# Sequence Edits in an Antibody Fv Against a Bacterial SnoaL-like Domain-Containing Protein

Target, SnoaL-like domain-containing protein: MADTDLESTLPAAVRALLDATNAGDLDGFLGAFTTSGVVDDWGREFRGEDIRRWSDAEFLGKNVTLEVTAVHRDGDVTIVLATVGGDGFNGPSTFGFAVEEGRISSMTIRA

Starting antibody Fv, each chain numbered sequentially: VH: QVQLQESGPGLVKPSETLSLTCTVSGGSLADALHSWIRQPPGKGLEWIGYIGTGGGHAYNPSLRSRVTISVDTSKNQFSLKLSSVTAADTAVYYCARVTYAADDDDDYEYIWGQGTMVTVSS VL: DIQMTQSPSSLSASVGDRVTITCQASQDFPGWVNWYQQKPGKAPKLLIYDNKHLQTGVPSRFSGSGSGTDFTFTISSLQPEDIATYYCQQESPYDMTFGLGTKVDIK

Predicted starting complex, target first:
């Protein structure tokens, strides 16, 4: 109930990124970003080709899975609380998403 | 200002569980990573693991099967349990805190406790 | 899991010398490395974070550089108070492994 209802409130771009992540779909994950999109992982910023390198090392390469537990809005930013699974970090984490022209312009990861 | 203090038994018998607590004063556990690091006498530093707000964690793979790090927000404490200890687990144990650079702050706040010696001996 | 290979294990230099310590990660990715100073009987002190950023209050003779798997820590002009053991640390949410340390002494 809550997970299905929560995910239905997500912008389409955010849902696409989460689905690509859970499917291990690197092309789908990378394609979810705008040309100038950024991943901000605990203050470490990755852009362009560096998003792929970061994902291979620390995200999709660690078989990350995301189970959404809450969704909030903070202005134009969609805040997603999720339980993270995979081969490294495990447990609750907070994701912030900004969307521009139907794609992710910013993905922020915090604990 | 934020300070960290390790506490717990200084002597642990082999095969038992080492249990330490770090008390944070002058700040909350929120918005920070809280870590355990150890240093065997005369040797280098070994990262044990960390825990974030809400319980998200990562552990050193070489220790992962024996480590549990927990947080108790009501006491402003985080803890380490290391099971099945041997003499090789004798070390100074440090707790540490890093605060995310979430705002205009250009620096991490990186704070270590003074450390507590734990000896594993019969 | 990431291994941090730190070199050399020890060195001796004269006051005023340039000192260089290297750290190599076993896994290739956009790397993030912290550098610490530890004096006997004391907890480690962070000097450099995120490869090259100087922590507040740390003298400018300390610097860091590098990317990928190869990282370098430099003391531009060694001072007597810099006698210590120095450690690199991989800064990753999944593996925060330290190097084995470099003991720096004055000749």
């Amino acid at each position: 109930m809550a997970d299905t209802d929560l995910e239905s409130t997500l912008p389409a771009a955010v849902r696409a990124l989460l689905d690509a992540t859970n499917a291990g779909d690197l092309d789908g994950f990378l394609g979810a970003f705008t040309t100038s999109g950024v991943v901000d992982d605990w203050g470490r910023e990755f852009r362009g080709e560096d998003i792929r390198r970061w994902s291979d090392a620390e995200f999709l390469g660690k078989n990350v899975t995301l189970e959404v537990t809450a969704v909030h809005r903070d202005g134009d930013v969609t805040i997603v609380l999720a339980t993270v699974g995979g081969d490294g970090f495990n447990g609750p984490s907070t994701f912030g998403f900004a969307v521009e022209e139907g794609r992710i312009s910013s993905m922020t990861i915090r604990a | 200002q934020v300070q960290l203090q390790e506490s717990g038994p200084g002597l642990v018998k082999p095969s038992e569980t080492l249990s330490l607590t770090c008390t944070v004063s002058g700040g909350s556990l929120a918005d920070a990573l809280h870590s355990w690091i150890r240093q065997p006498p005369g040797k280098g530093l070994e990262w044990i693991g960390y825990i974030g707000t809400g319980g998200g964690h990562a552990y050193n793979p070489s220790l992962r099967s024996r480590v549990t790090i927990s947080v108790d927000t009501s006491k402003n404490q985080f803890s380490l349990k290391l099971s099945s200890v041997t003499a090789a687990d004798t070390a100074v144990y440090y707790c540490a805190r890093v605060t995310y650079a979430a705002d205009d702050d250009d620096d991490y706040e990186y704070i270590w406790g003074q450390g507590t010696m734990v000896t594993v001996s019969s | 899991d990431i291994q941090m290979t730190q070199s050399p294990s020890s060195l001796s230099a004269s006051v005023g010398d340039r000192v260089t310590i290297t750290c190599q990660a076993s896994q290739d990715f956009p790397g993030w490395v912290n550098w610490y100073q530890q004096k006997p009987g004391k907890a480690p002190k962070l000097l450099i974070y995120d490869n090259k950023h100087l922590q507040t209050g740390v003298p400018s003779r300390f610097s860091g550089s590098g990317s990928g798997t190869d990282f370098t820590f430099t003391i531009s002009s060694l001072q007597p108070e810099d006698i210590a053991t120095y450690y690199c640390q991989q800064e990753s949410p999944y593996d925060m492994t330290f190097g084995l340390g470099t003991k720096v002494d004055i000749k």

Structures and outcomes alike are computed, not measured: the effect of each sequence change is inferred from how a structure prediction model rates the resulting interface.

## 1. Heavy-chain G56A + H57Y

Heavy-chain G56A + H57Y is predicted to be strongly detrimental to binding the target, relative to the starting design, which remains the running best. Both residues sit in CDR-H2. Heavy-chain His57 lies against target Asn90, with one hydrogen bond between the two backbones and another from the His57 side chain to the Asn90 backbone. Heavy-chain Gly56 only grazes target residues Phe89 to Pro92. With Ala56 and Tyr57 in place, the model no longer settles on a reliable arrangement, so there are no new contacts to read. The added bulk may crowd this close-fitting loop, but the step cannot say which edit does the harm.

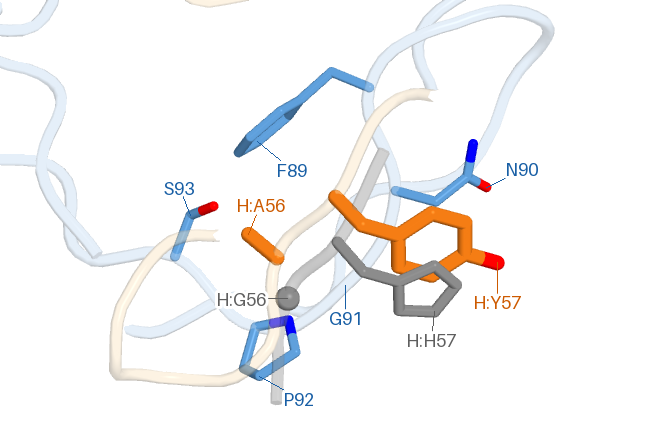
Close-up of heavy-chain G56A + H57Y with target Phe89, Asn90, Gly91, Pro92 and Ser93; old side chains are gray, new ones orange and target residues blue. The close-ups each come from a single predicted structure, whose polar contacts are dashed; the description keeps to bonds found in a majority of the models.

## 2. Heavy-chain G54K + G55A

Should heavy-chain G54K + G55A be made, recognition of the target is expected to deteriorate sharply, and the running best stands. These are neighboring CDR-H2 glycines. In the running best, heavy-chain Gly54 lightly touches target Pro92, and heavy-chain Gly55 lightly touches target Asn90 and Pro92. Neither Lys54 nor Ala55 can be placed with confidence. One plausible reason is size: both replacements put a side chain where there was none, and lysine's is long and charged. The two edits are not separated here.

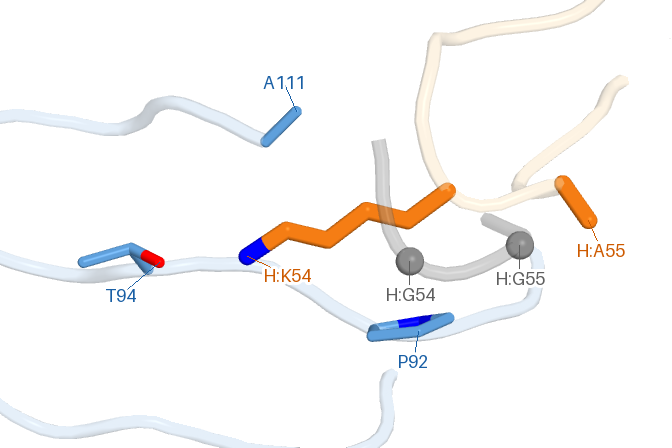
Close-up of heavy-chain G54K + G55A with target Pro92, Thr94 and Ala111.

## 3. Heavy-chain L33V

The heavy-chain L33V variant shows far poorer predicted binding than the running best, and is not kept. Heavy-chain Leu33, in CDR-H1, packs on target Trp42, a large aromatic side chain in a loop. Valine is also greasy but shorter, and with it the model finds no dependable binding arrangement. As the only edit, it carries the whole predicted loss. The likely reason is that valine fills less of the space beside Trp42, though without a trustworthy structure this stays an inference.

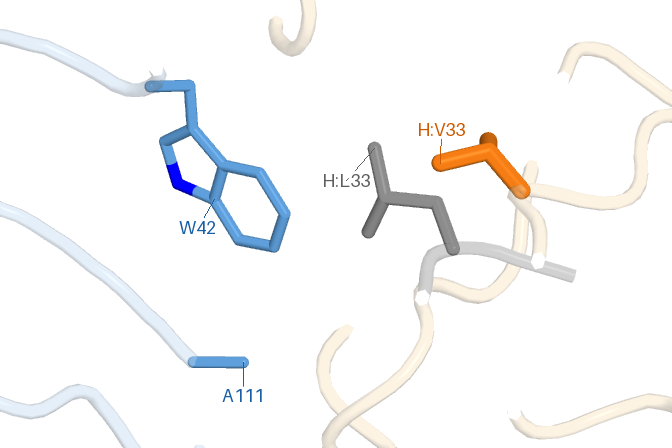
Close-up of heavy-chain L33V with target Trp42 and Ala111.

## 4. Light-chain Y94D

On the matter of light-chain Y94D, predicted binding is essentially unaffected, and the running best is unchanged. Light-chain Tyr94, in CDR-L3, packs on target Glu58 and Phe89. Asp94 instead packs on target Gly88 and hydrogen-bonds to the backbone of Phe89, but its negative charge lies close to that of Glu58. Nearby, light-chain Pro93 trades its packing on target Trp42 for packing on Glu58. The new hydrogen bond may roughly offset the lost aromatic packing and the repulsion between like charges.

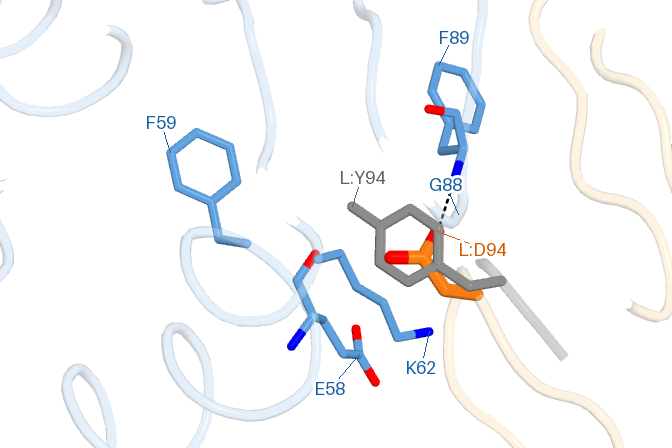
Close-up of light-chain Y94D with target Glu58, Phe59, Lys62, Gly88 and Phe89.

## 5. Light-chain P30G + W32Y

Light-chain P30G + W32Y is predicted to be neutral for binding the target, relative to the running best, which stays in place. Both positions are in CDR-L1. Light-chain Pro30 packs on target Phe46 and Arg53, whereas Gly30 makes only slight contact there. Light-chain Trp32 packs on target Arg44; Tyr32 keeps that packing and adds a side-chain hydrogen bond to the backbone of target Glu45. A gain at position 32 may be cancelling a loss at position 30, but the pair alone cannot prove it.

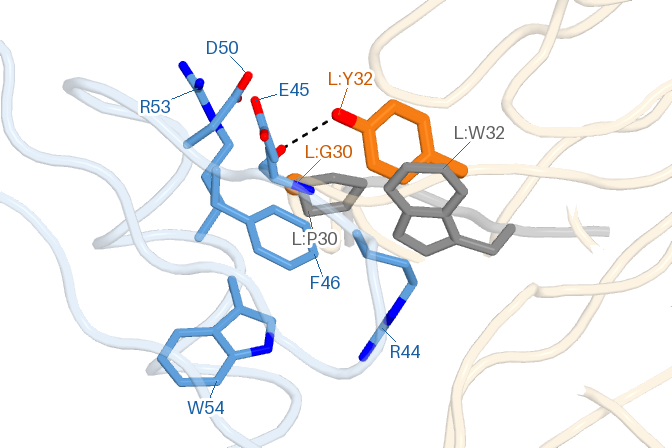
Close-up of light-chain P30G + W32Y with target Arg44, Glu45, Phe46, Asp50, Arg53 and Trp54.

## 6. Heavy-chain H57N + light-chain P30Y

Should heavy-chain H57N + light-chain P30Y be made, recognition of the target is expected to deteriorate, so the running best is retained. Heavy-chain Asn57 keeps both hydrogen bonds to target Asn90 but loses the packing that His57 provides. Light-chain Tyr30 still packs on target Phe46, gives up Arg53, and gains packing and a hydrogen bond at target Asp50. Elsewhere, light-chain Ser92 loses its hydrogen bond to target Glu58. The smaller side chain at heavy-chain position 57 may contribute, but the blame cannot be divided between the edits.

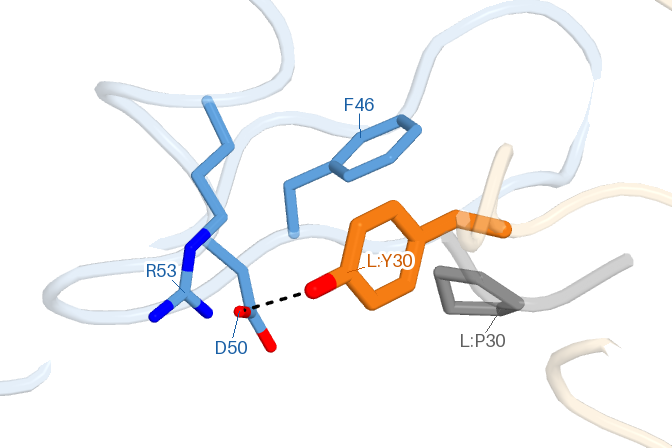
Close-up of light-chain P30Y with target Phe46, Asp50 and Arg53, the old binder laid onto the new pose.

## 7. Light-chain W32Y

The light-chain W32Y variant shows better predicted binding and becomes the new running best. Here the edit from step 5 stands alone, with light-chain Pro30 intact. Trp32 packs on target Arg44; Tyr32 packs on target Phe46 and hydrogen-bonds through its side chain to the backbone of target Glu45. Light-chain Pro93 loses its packing on target Trp42, evidently a tolerable cost. Tyrosine probably suits this spot because it is aromatic yet carries a hydroxyl that can bond to the exposed strand. Set beside step 5, this result suggests that P30G costs something.

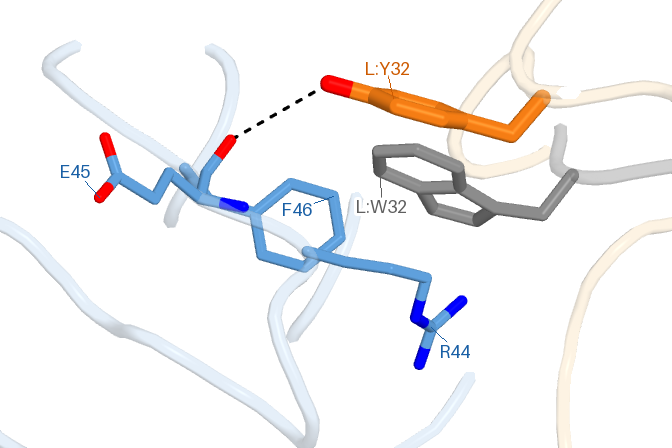
Close-up of light-chain W32Y with target Arg44, Glu45 and Phe46.

## 8. Light-chain P30Y

On the matter of light-chain P30Y, predicted binding suffers, and the running best holds. Pro30 now packs on target Phe46, Ala57 and Glu58. Tyr30 keeps Phe46 and again gains packing and a hydrogen bond at target Asp50, but the surroundings rearrange. Light-chain Tyr32 loses its hydrogen bond to the Glu45 backbone, light-chain Asp28 its salt bridge with target Arg53, and heavy-chain Tyr100 its packing on target Trp42. Some contacts appear in exchange, including heavy-chain Arg64 on target Asp87 and light-chain Pro93 on Trp42. The bulkier tyrosine probably displaces neighbors whose contacts matter more than its own.

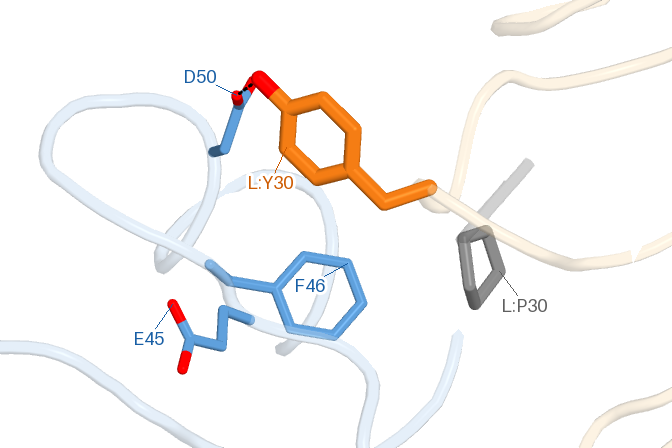
Close-up of light-chain P30Y with target Glu45, Phe46 and Asp50, the old binder laid onto the new pose.

## 9. Light-chain P93L + D95A

Light-chain P93L + D95A is predicted to be neutral for binding the target, relative to the running best, which is kept. Both edits are in CDR-L3. Light-chain Pro93 barely meets target Arg44, while Leu93 packs on target Asp41 and Trp42. Light-chain position 95 has no steady target contact before or after. Heavy-chain Tyr108 gains a side-chain hydrogen bond to the backbone of target Gly43, but light-chain Tyr32 loses its packing on Phe46, and light-chain Glu91 its backbone hydrogen bond to Arg44. Leucine's extra greasy surface seems to be paid for by losses nearby.

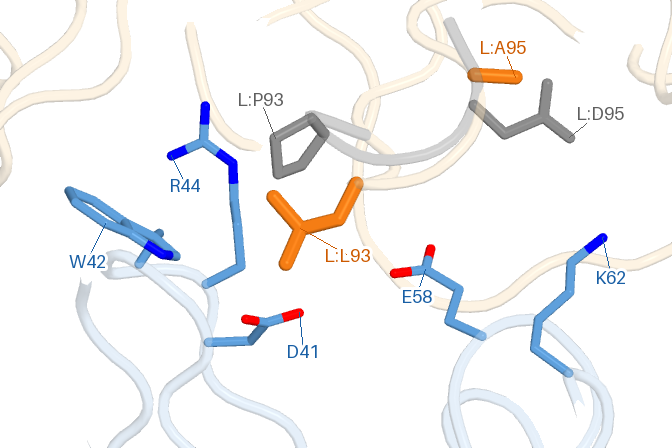
Close-up of light-chain P93L + D95A with target Asp41, Trp42, Arg44, Glu58 and Lys62.

## 10. Heavy-chain G52L + light-chain Y94R

Should heavy-chain G52L + light-chain Y94R be made, recognition of the target is expected to improve, and the pair is carried forward. Heavy-chain Gly52, in CDR-H2, has no steady target contact; Leu52 packs on target Trp42 and Phe89. Light-chain Tyr94 packs on target Asp41, Glu58 and Phe89 and hydrogen-bonds to Asp41. Arg94 replaces that hydrogen bond with a salt bridge and still packs on Glu58. Light-chain Asp50 also gains a salt bridge with target Arg44, while light-chain Tyr32 loses its hydrogen bond to the Glu45 backbone. Greasy surface on one side and positive charge near target acids on the other both look favorable, but the edits are not tested apart.

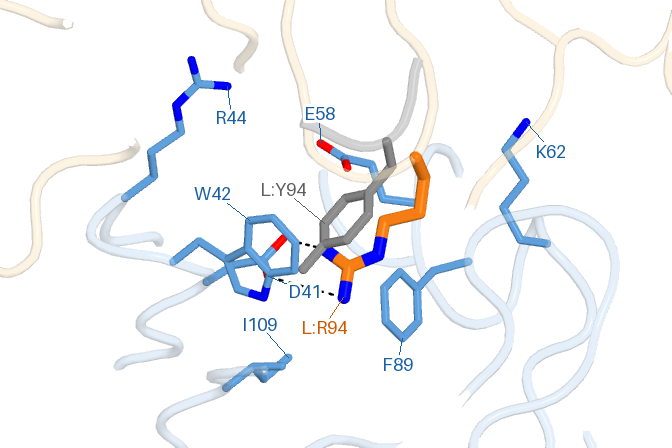
Close-up of light-chain Y94R with target Asp41, Trp42, Arg44, Glu58, Lys62, Phe89 and Ile109.

## 11. Heavy-chain Y50K

The heavy-chain Y50K variant shows essentially unchanged predicted binding, and the running best remains. Heavy-chain Tyr50, in CDR-H2, packs on target Phe89; Lys50 has no steady target contact. Other residues take up the slack: heavy-chain Leu52 packs on target Ala111, heavy-chain Tyr100 on target Arg44, and light-chain Arg94 on Phe89. These replacements may explain why losing an aromatic contact costs so little.

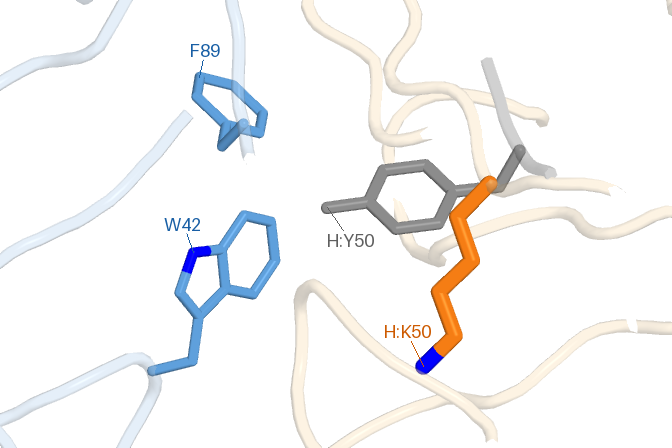
Close-up of heavy-chain Y50K with target Trp42 and Phe89.

## 12. Heavy-chain G54V + light-chain Y32W

On the matter of heavy-chain G54V + light-chain Y32W, predicted binding suffers badly, and neither edit is kept. The contacts at the edited positions hardly change: heavy-chain Val54 grazes target Pro92 as Gly54 does, and light-chain Trp32 packs on target Arg44 as Tyr32 does. The visible losses are next door, where light-chain Asp28 and Pro30 stop packing on target Arg53 and Pro30 also leaves target Asp50. Tryptophan's larger ring may disturb this loop, but the contacts do not fully explain so large a drop, nor show how much belongs to G54V.

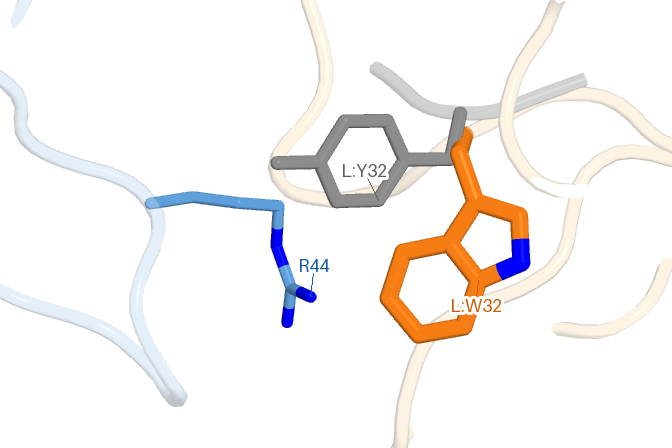
Close-up of light-chain Y32W with target Arg44, the old binder laid onto the new pose.

## 13. Heavy-chain H57Y + light-chain S92T

Heavy-chain H57Y + light-chain S92T is predicted to be beneficial for binding the target, relative to the running best, and replaces it. Heavy-chain Tyr57 gives up the side-chain hydrogen bond that His57 makes to the Asn90 backbone, but keeps the backbone-to-backbone bond and the packing. Light-chain Thr92 keeps Ser92's hydrogen bond to target Glu58 and adds packing on it. Light-chain Arg94 also comes to pack on target Gly88. Threonine's extra methyl group may help, though credit cannot be assigned to either edit. Because Tyr57 is tolerated here, G56A becomes the likelier culprit in step 1, with the caution that the backgrounds differ.

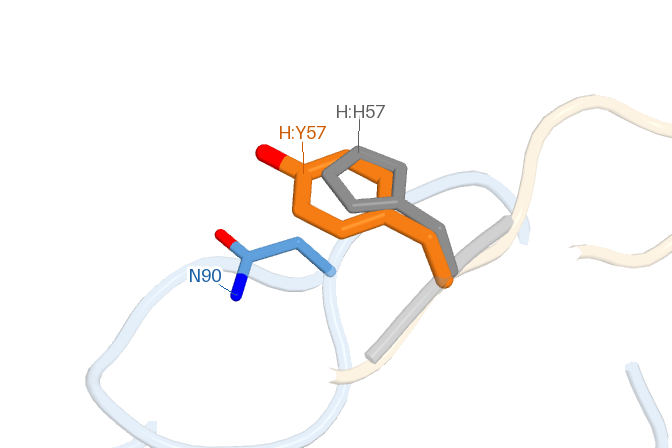
Close-up of heavy-chain H57Y with target Asn90.

## 14. Heavy-chain D105S + light-chain P30Y

Should heavy-chain D105S + light-chain P30Y be made, recognition of the target is expected to continue essentially unaltered, and the running best stays. Heavy-chain position 105, in CDR-H3, has no steady target contact with either residue. Light-chain Tyr30 once more packs on target Phe46 and Asp50 and hydrogen-bonds to Asp50, but the whole binding arrangement shifts. Heavy-chain Leu33 and Tyr100 lose target Trp42, light-chain Asp28 loses its salt bridge with Arg53, and light-chain Arg94 ends up near the like charge of target Arg44. New contacts to Arg44 from light-chain Phe29 and Thr92 may balance these losses.

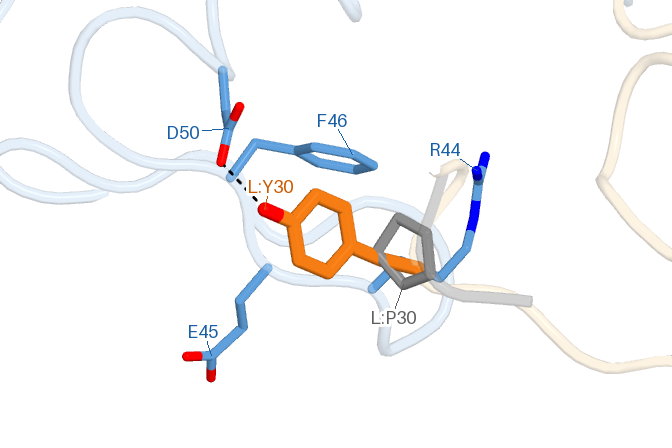
Close-up of light-chain P30Y with target Arg44, Glu45, Phe46 and Asp50, the old binder laid onto the new pose.

## 15. Heavy-chain A58G + light-chain F29L

The heavy-chain A58G + light-chain F29L variant shows far poorer predicted binding, and the running best is kept. Heavy-chain Ala58 lightly touches target Gly88 and Phe89; Gly58 reaches only Gly88. Light-chain Leu29 packs on target Ala57, where Phe29 makes only slight contact. The larger changes lie elsewhere: heavy-chain Tyr50 and light-chain Pro93 lose their packing on target Trp42, light-chain Asp1 loses its salt bridge with target Lys62, and light-chain Asp95 comes near the like charge of Glu58. Losing these contacts plausibly drives the drop, but which edit sets it off is unclear.

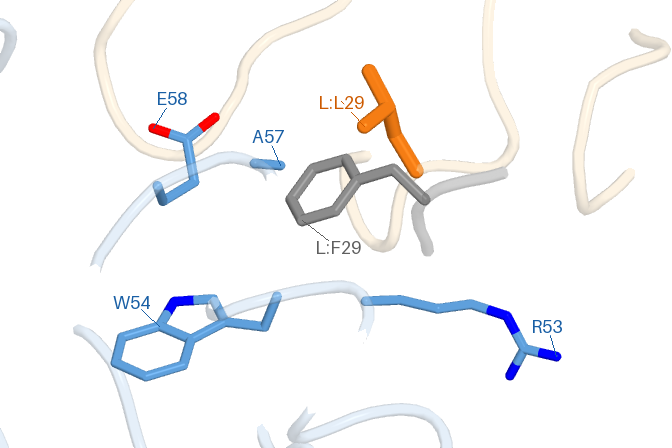
Close-up of light-chain F29L with target Arg53, Trp54, Ala57 and Glu58.

## The resulting design

The overall best is the design from step 13, predicted to bind far better than the start. It carries heavy-chain G52L + H57Y and light-chain W32Y + S92T + Y94R.

Final antibody Fv: VH: QVQLQESGPGLVKPSETLSLTCTVSGGSLADALHSWIRQPPGKGLEWIGYILTGGGYAYNPSLRSRVTISVDTSKNQFSLKLSSVTAADTAVYYCARVTYAADDDDDYEYIWGQGTMVTVSS VL: DIQMTQSPSSLSASVGDRVTITCQASQDFPGYVNWYQQKPGKAPKLLIYDNKHLQTGVPSRFSGSGSGTDFTFTISSLQPEDIATYYCQQETPRDMTFGLGTKVDIK

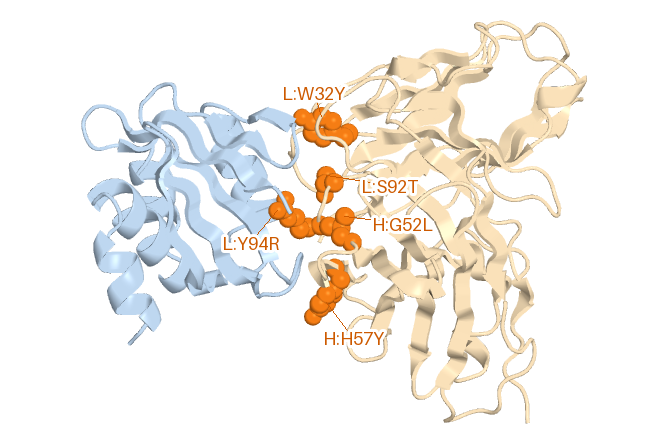
The whole final complex, with the target in pale blue, the binder in pale orange and the side chains that differ from the start as orange spheres.

## What this target wants from a binder

The predictions favor a greasy, aromatic heavy-chain surface against target Trp42 and Phe89. Heavy-chain Leu33 needs its full size, since even valine is predicted to fail. Leucine at heavy-chain position 52 looks useful, though it is tested only alongside Y94R. Heavy-chain Tyr50 contributes packing but appears replaceable.

Along target Asn90, heavy-chain position 57 seems to want a side chain that packs as well as a backbone hydrogen bond. Tyrosine serves in the final design, while asparagine, which does not pack, appears in a weaker pair. The glycines at heavy-chain positions 54 to 56 are best left alone: every combination that alters them is predicted to do much worse, though none is tested singly.

On the light chain, tyrosine is favored over tryptophan at position 32, beside target Arg44 and Phe46. Proline is the safest choice at position 30: tyrosine is never predicted to help there, and glycine appears to cost something. Threonine at position 92 suits target Glu58, with its benefit still tied to H57Y.

Charge should complement the target. Arginine at light-chain position 94 faces target Asp41 and Glu58, while light-chain Asp1, Asp28 and Asp50 pair with target Lys62, Arg53 and Arg44. The predictions advise against placing acids near Glu58 or bulky groups where they displace these pairings.